Let's begin with the surface that the binder covered: a mostly helical patch of the bacterial small ribosomal subunit protein uS15, with short stretches of loop and a mix of greasy and charged side chains. The binder was a nanobody. Everything said here about structures and binding came from computational prediction, not from measurement.

Here is the target: MTISKERKEEVISEHGAAAGDTGSPEVQIAILTERINGLTEHMRTHRKDYASRRGLLGLVSRRRRLLDYVRGQDPQRYLDIIGKLGIRK

And here is the starting nanobody: QLQLVESGGGLVQPGGSLRLSCEASGSLAGIDLVAWYRQAPGKQRELVAWITSSGFTSYADSVKGRFTISRDNAKNTVYLQMNSLRPEDTAIYYCAAMTLERGIIISHWGKGTPVTVSS

Backbone model:
Amino acid sequence: MTISKERKEEVISEHGAAAGDTGSPEVQIAILTERINGLTEHMRTHRKDYASRRGLLGLVSRRRRLLDYVRGQDPQRYLDIIGKLGIRK
Amino acid sequence: QLQLVESGGGLVQPGGSLRLSCEASGSLAGIDLVAWYRQAPGKQRELVAWITSSGFTSYADSVKGRFTISRDNAKNTVYLQMNSLRPEDTAIYYCAAMTLERGIIISHWGKGTPVTVSS
Repeated sequence: MTISKERKEEVISEHGAAAGDTGSPEVQIAILTERINGLTEHMRTHRKDYASRRGLLGLVSRRRRLLDYVRGQDPQRYLDIIGKLGIRK
Repeated sequence: QLQLVESGGGLVQPGGSLRLSCEASGSLAGIDLVAWYRQAPGKQRELVAWITSSGFTSYADSVKGRFTISRDNAKNTVYLQMNSLRPEDTAIYYCAAMTLERGIIISHWGKGTPVTVSS
């Protein structure tokens, strides 16, 4: 998936802040959790939307990989994240 | 292009309060998360607080109980109410709006608003 030239330029041109510093595990996991919760709610009323179900599984898998990374680096940080966001193991 | 403008910073005595505003140039409806960061001179930028589109909030331990983040969707504005301010809260405060787009987190940053807590 190719990001647009305009999006690349916006990320690169962020003044005074590190470009791409939205990558902290807490923020990434929070965004994924928001998307997972929304898509889960959508699936409750659209049970046969198989494309959305595939998307949901992909998001859950990506979030799990990020959580596993944090757990390996800093177990206390991992527990804090899952506690704050209400994520079950 | 979404633009963010922070305001409300300034000089305040220890124990005082400030309310920062982060006003977006467009709708925040498509934004997954808005966060406040701060950066003190000579230090790394740190995450202070964030709020999701559904209204879930979280805070750094150093500000919990003293700071409150809130969102007014009608005004496309996110607020950071800062109470019981301490000299160590002195920093430039940045607002960031973030979305997940095609597997990439896209961020829009304000230019920052300075906060100085000093006698």

Residues are numbered sequentially along each chain, not by an antibody scheme.

## Trial 1: I105Q/S107K

The starting design, our first lead, had no dependable pose, so its residues had no assignable contacts. I105Q/S107K put an amide and a positive charge into its CDR3 loop. Predicted binding stayed about the same, the pose remained uncertain, and neither mutation was kept.

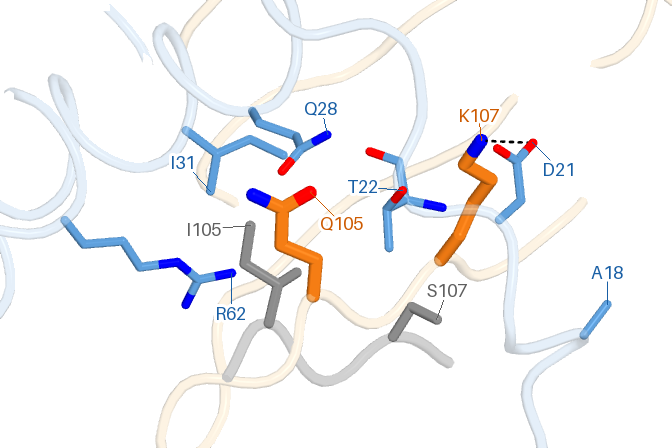
I105Q/S107K near target D21, T22 and Q28, with old side chains in gray, new ones in orange and target residues in blue. In every panel, a dashed line is a polar contact in that particular model; the description keeps to bonds found in a majority of the models.

## Trial 2: L100W/H108D

Next, L100W/H108D gave the same loop a large ring and an acid. This variant was predicted to bind worse than the start, with no trustworthy contacts to tell us why.

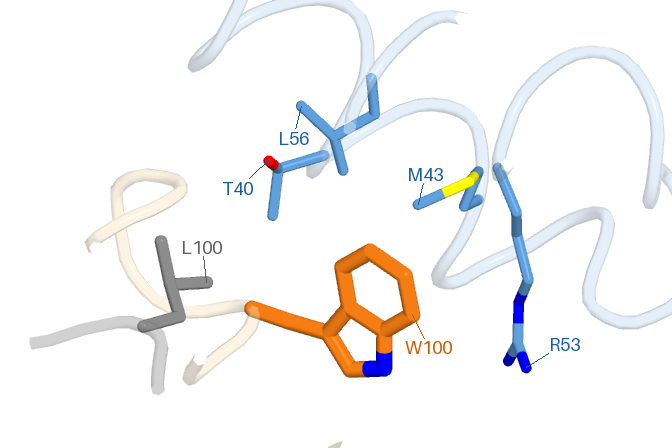
L100W near target T40, M43, R53 and L56, with the old binder laid onto the new pose.

## Trial 3: I105Q/H108N

I105Q/H108N placed two neutral amides in CDR3. The modelled interaction got weaker, and the nanobody's placement was still unresolved.

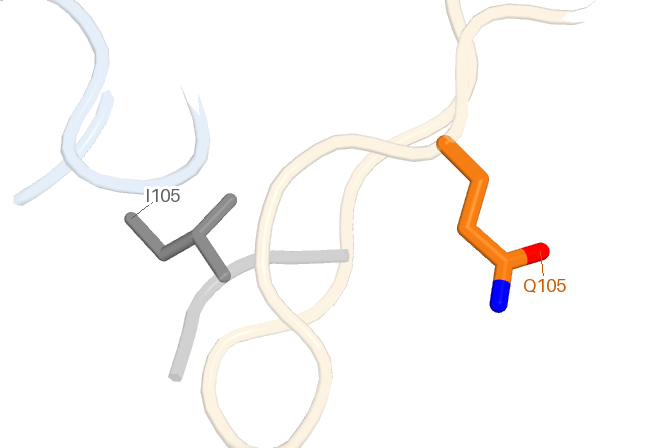
I105Q, with the old binder laid onto the new pose and no target residue close enough to draw.

## Trial 4: L33Y/I104F

L33Y/I104F exchanged aliphatic side chains for aromatic ones in CDR1 and CDR3. The prediction was for worse binding, again without a pose we could interpret.

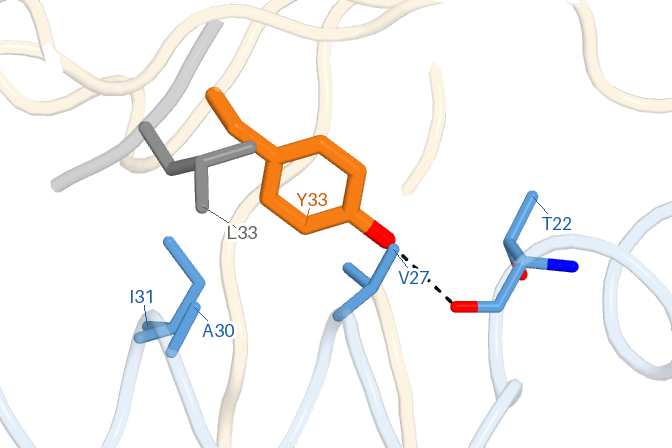
L33Y near target T22, V27, A30 and I31.

## Trial 5: T99S/E101W

T99S/E101W removed a methyl group and replaced an acid with tryptophan in CDR3. The modelled interaction was essentially unchanged. No clear pose emerged, and the start remained the current lead.

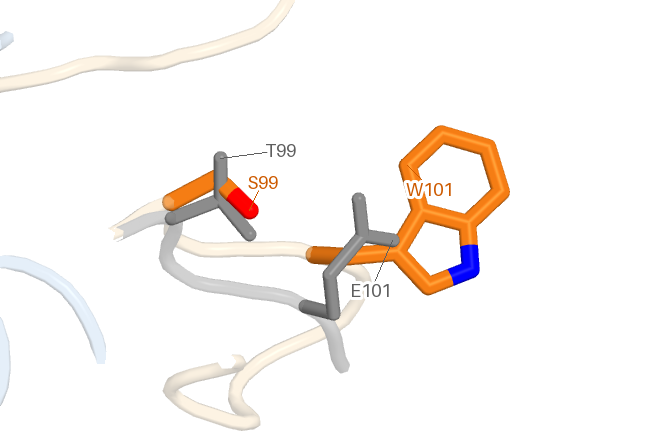
T99S/E101W, with the old binder laid onto the new pose and no target residue within drawing range.

## Trial 6: R102G/I105L

R102G/I105L removed a long, positive side chain from CDR3 and moved the branch point of a hydrophobic one. The pair was predicted to bind better and became the current lead.

Now we had a pose to read. Binder L105 rested against target T22 and Q28, while binder G102 grazed target I3. Arginine may have been unwelcome near the target's positive R7 and K8, though the two mutations were not tested separately.

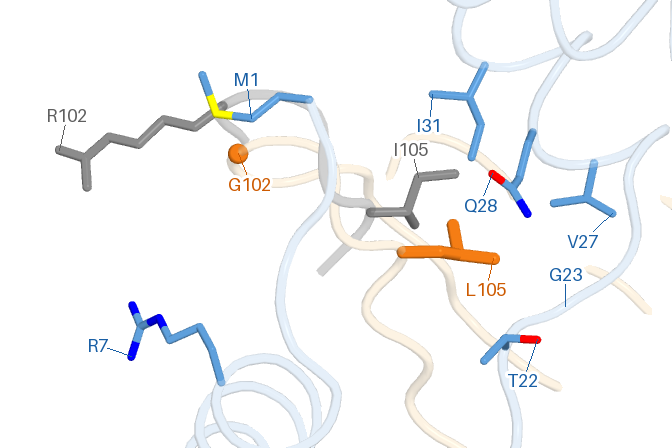
R102G/I105L near target R7, T22, Q28 and I31.

## Trial 7: T99V/G102L

T99V/G102L altered two light contacts, those of binder T99 with target R35 and binder G102 with target I3. The modelled interaction got stronger, and both mutations were carried forward.

V99 still only brushed R35, but L102 lay against target V11, suggesting a gain from burying hydrophobic surface. The credit is uncertain, because more distant contacts changed too. Binder W50 gained a hydrogen bond to target E26, binder S53 and S54 bonded to target E34, and binder D61 and K64 no longer sat close to like charges on the target.

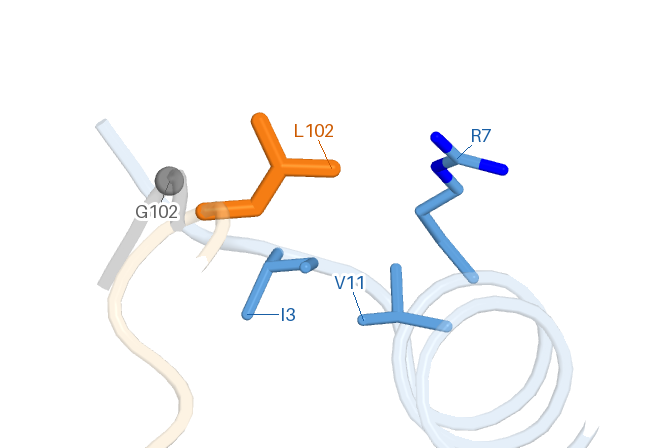
G102L near target I3, R7 and V11.

## Trial 8: F56M/E101D

Before F56M/E101D, the binder's F56 in CDR2 skimmed target E34, and its E101 leaned on target V11. Predicted binding hardly moved, so the current lead stayed.

M56 met target L85, and D101 kept V11 while hydrogen bonding to target H15. However, binder S53 and S58 lost their hydrogen bonds to the target, so gains and losses perhaps cancelled.

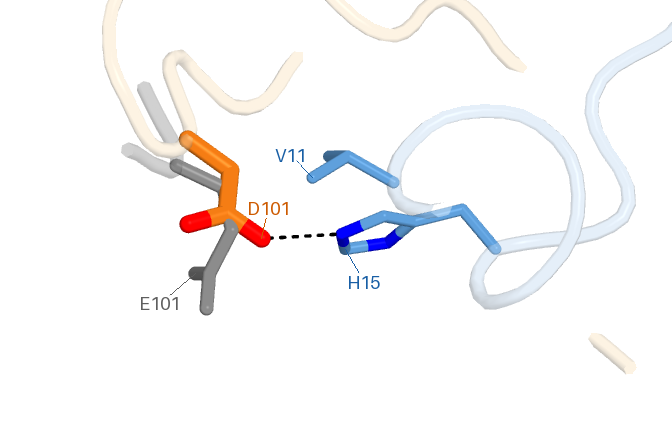
E101D near target V11 and H15.

## Trial 9: L102D/G103Q

L102D/G103Q replaced the leucine on target V11 and the glycine whose backbone hydrogen bonded to target R62. This design was predicted to bind worse.

Q103 preserved the backbone bond, but D102 found no lasting partner, and binder I104 and I106 came away from target V11 and H15. A charged aspartate is costly to strip of water, which probably made it a poor match for this greasy spot.

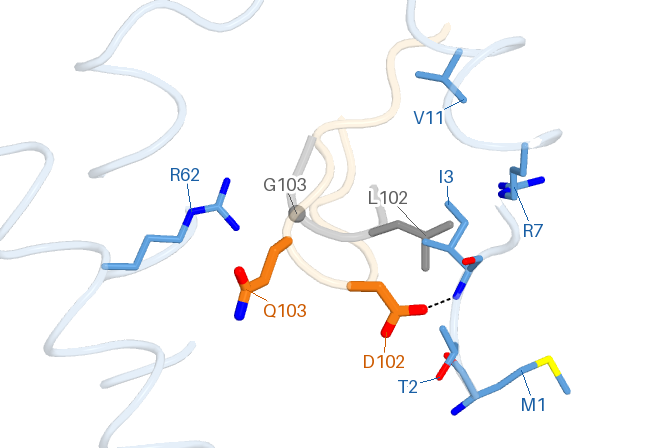
L102D/G103Q near target I3, R7, V11 and R62.

## Trial 10: L100D/I104F

Now consider L100D/I104F. The backbone of binder L100 had bonded to target R35, and binder I104 had nestled among target I3, K8 and V11. The modelled interaction weakened.

The pose shifted, and neither new residue held a steady contact. Either the added charge or the rigid ring could have unseated the loop.

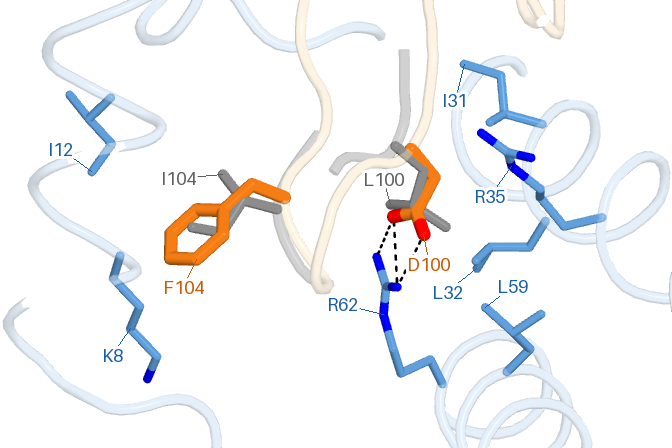
L100D/I104F near target K8, I12, L32 and R35.

## Trial 11: D32K/L33F

D32K/L33F took us to CDR1. Binder D32 had touched target I31 and formed a salt bridge with target R35, while binder L33 covered target V27 and I31. Predicted binding was far worse.

No reliable pose survived. Lysine facing arginine would be expected to repel, although the bulkier phenylalanine may also have crowded the helix.

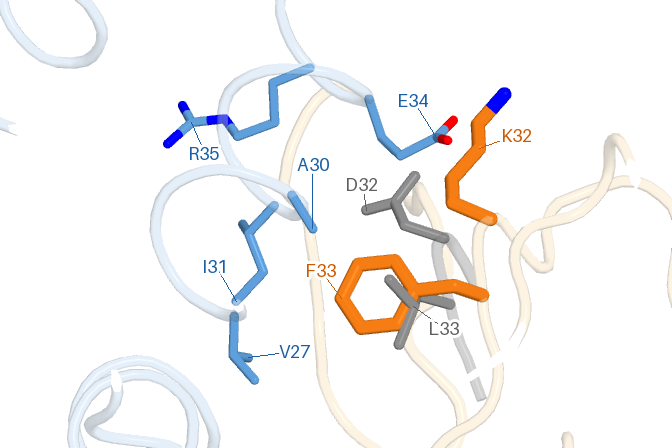
D32K/L33F near target V27, I31, E34 and R35.

## Trial 12: D32V/H108S

D32V/H108S replaced that same salt-bridging aspartate, along with a histidine in glancing contact with target H15. The modelled interaction got weaker.

V32 fitted against target I31, E34 and R35, and S108 had no stable partner. Hydrophobic contact apparently could not make up for the salt bridge, though the missing histidine may have contributed.

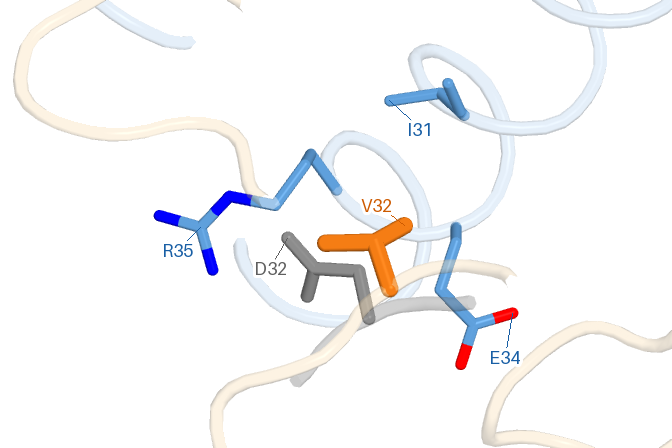
D32V near target I31, E34 and R35.

## Trial 13: V99I/L100V

V99I/L100V added a carbon to the residue brushing target R35 and took one from the residue whose backbone bonded to it. The variant was predicted to bind far worse.

Its placement became uncertain, leaving no contacts to explain the drop. Valine branches nearer the backbone than leucine and reaches less far, so even this conservative exchange might have reshaped the loop.

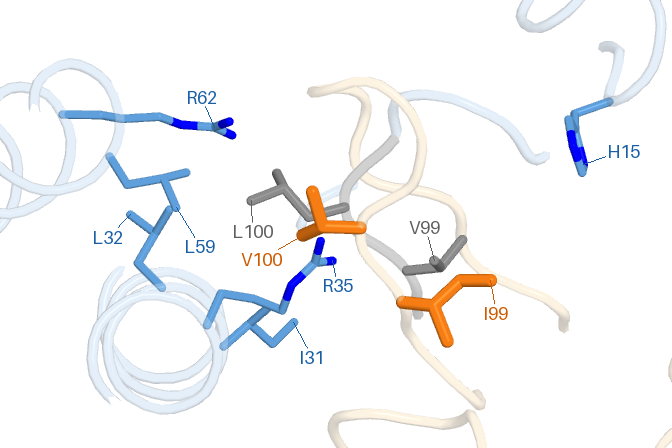
V99I/L100V near target I31, L32, R35 and L59.

## Trial 14: L33F/S54G

L33F/S54G changed the leucine over target V27 and I31, and a CDR2 serine that held target E34 through both side chain and backbone. The modelled interaction became much weaker.

There was no credible pose. This second loss involving L33F pointed toward crowding, but glycine also removed a hydroxyl and may have loosened CDR2.

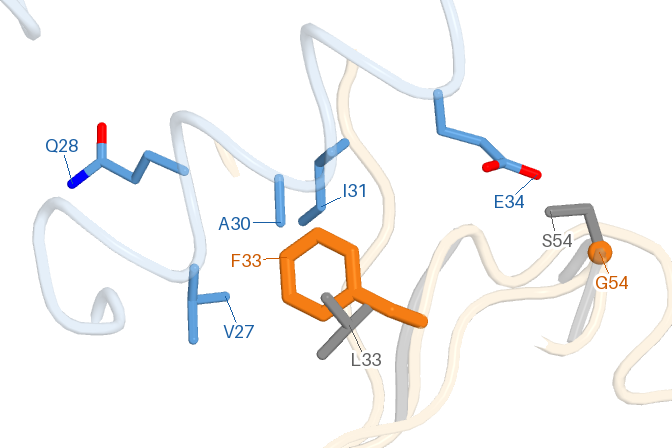
L33F/S54G near target V27, I31 and E34, with the variant laid onto the earlier design's pose.

## Trial 15: L33V/L100F

L33V/L100F shortened the side chain on target V27 and I31 and enlarged the one beside target R35. Far worse binding was predicted, and the pose was no longer well defined.

Every replacement of either leucine, larger or smaller, had accompanied a loss. That suggested a need for leucine's particular shape, although neither position was ever mutated alone.

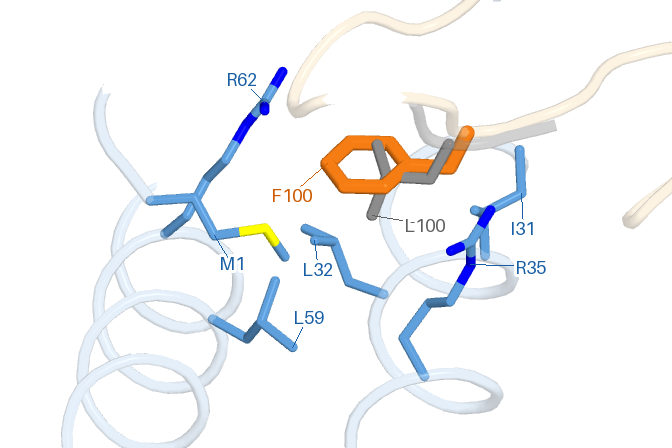
L100F near target L32, R35, L59 and R62.

## Trial 16: M98R/L105I

M98R/L105I put a charge where methionine had lain on target V27 and I31, and restored isoleucine where leucine had met target T22 and Q28. The design was predicted to bind far better and became the current lead.

R98 formed a salt bridge with target D21 while retaining I31, and I105 added I31 to its contacts. Binder L102 reached target I3, binder I104 reached target A19, and binder S107 made a backbone-to-backbone hydrogen bond with target A18, although binder W50 lost its bond to target E26. Arginine's long stem and charged tip plausibly suited this border between greasy and acidic surface, but the gain belonged to the pair.

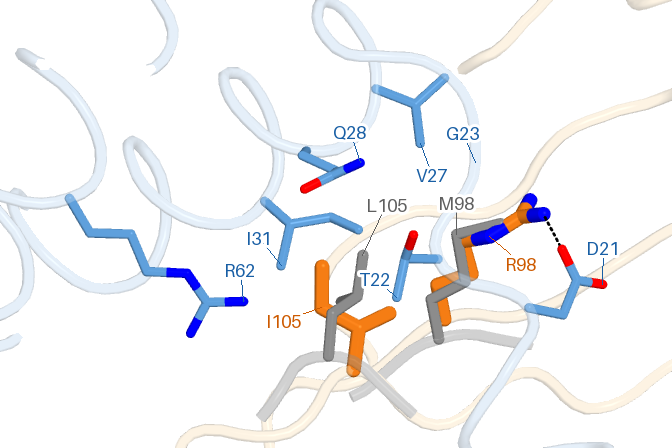
M98R/L105I near target D21, T22, Q28 and I31.

## What this target wants

That design was the best overall. It carried M98R/T99V/R102L and was predicted to bind far better than the start, with moderate confidence in its interface.

Here is its sequence: QLQLVESGGGLVQPGGSLRLSCEASGSLAGIDLVAWYRQAPGKQRELVAWITSSGFTSYADSVKGRFTISRDNAKNTVYLQMNSLRPEDTAIYYCAARVLELGIIISHWGKGTPVTVSS

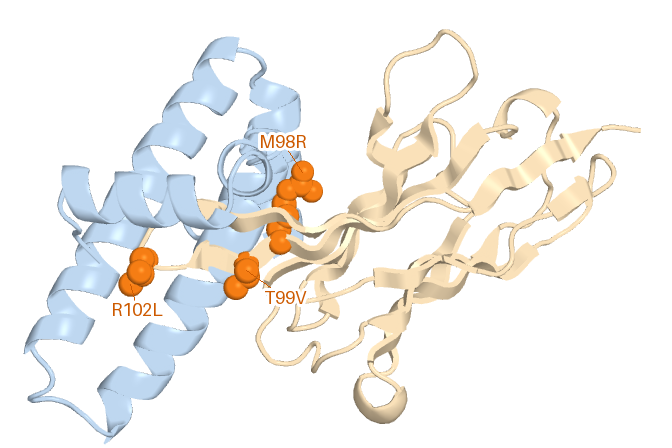
The final complex, with the target in pale blue, the binder in pale orange and the M98R/T99V/R102L side chains as orange spheres.

So what should you take away? The predictions favored aliphatic side chains across the helical surface: binder L33 and I105 around target I31, binder L102 and I104 around target V11, and binder L100 against target R35. They also favored complementary charges alongside, with binder D32 facing target R35 and binder R98 facing target D21. In CDR2, the small hydroxyl residues T52, S53 and S54 held target E34, while the aromatic W50 and F56 covered target L85.

The mutations to avoid, remembering that all came in pairs, were those that removed the acid at binder position 32, put a charge at 102 or a ring at 104, or replaced the leucines at 33 and 100. At those leucines, the predictions seemed to favor a matching shape as well as hydrophobic character.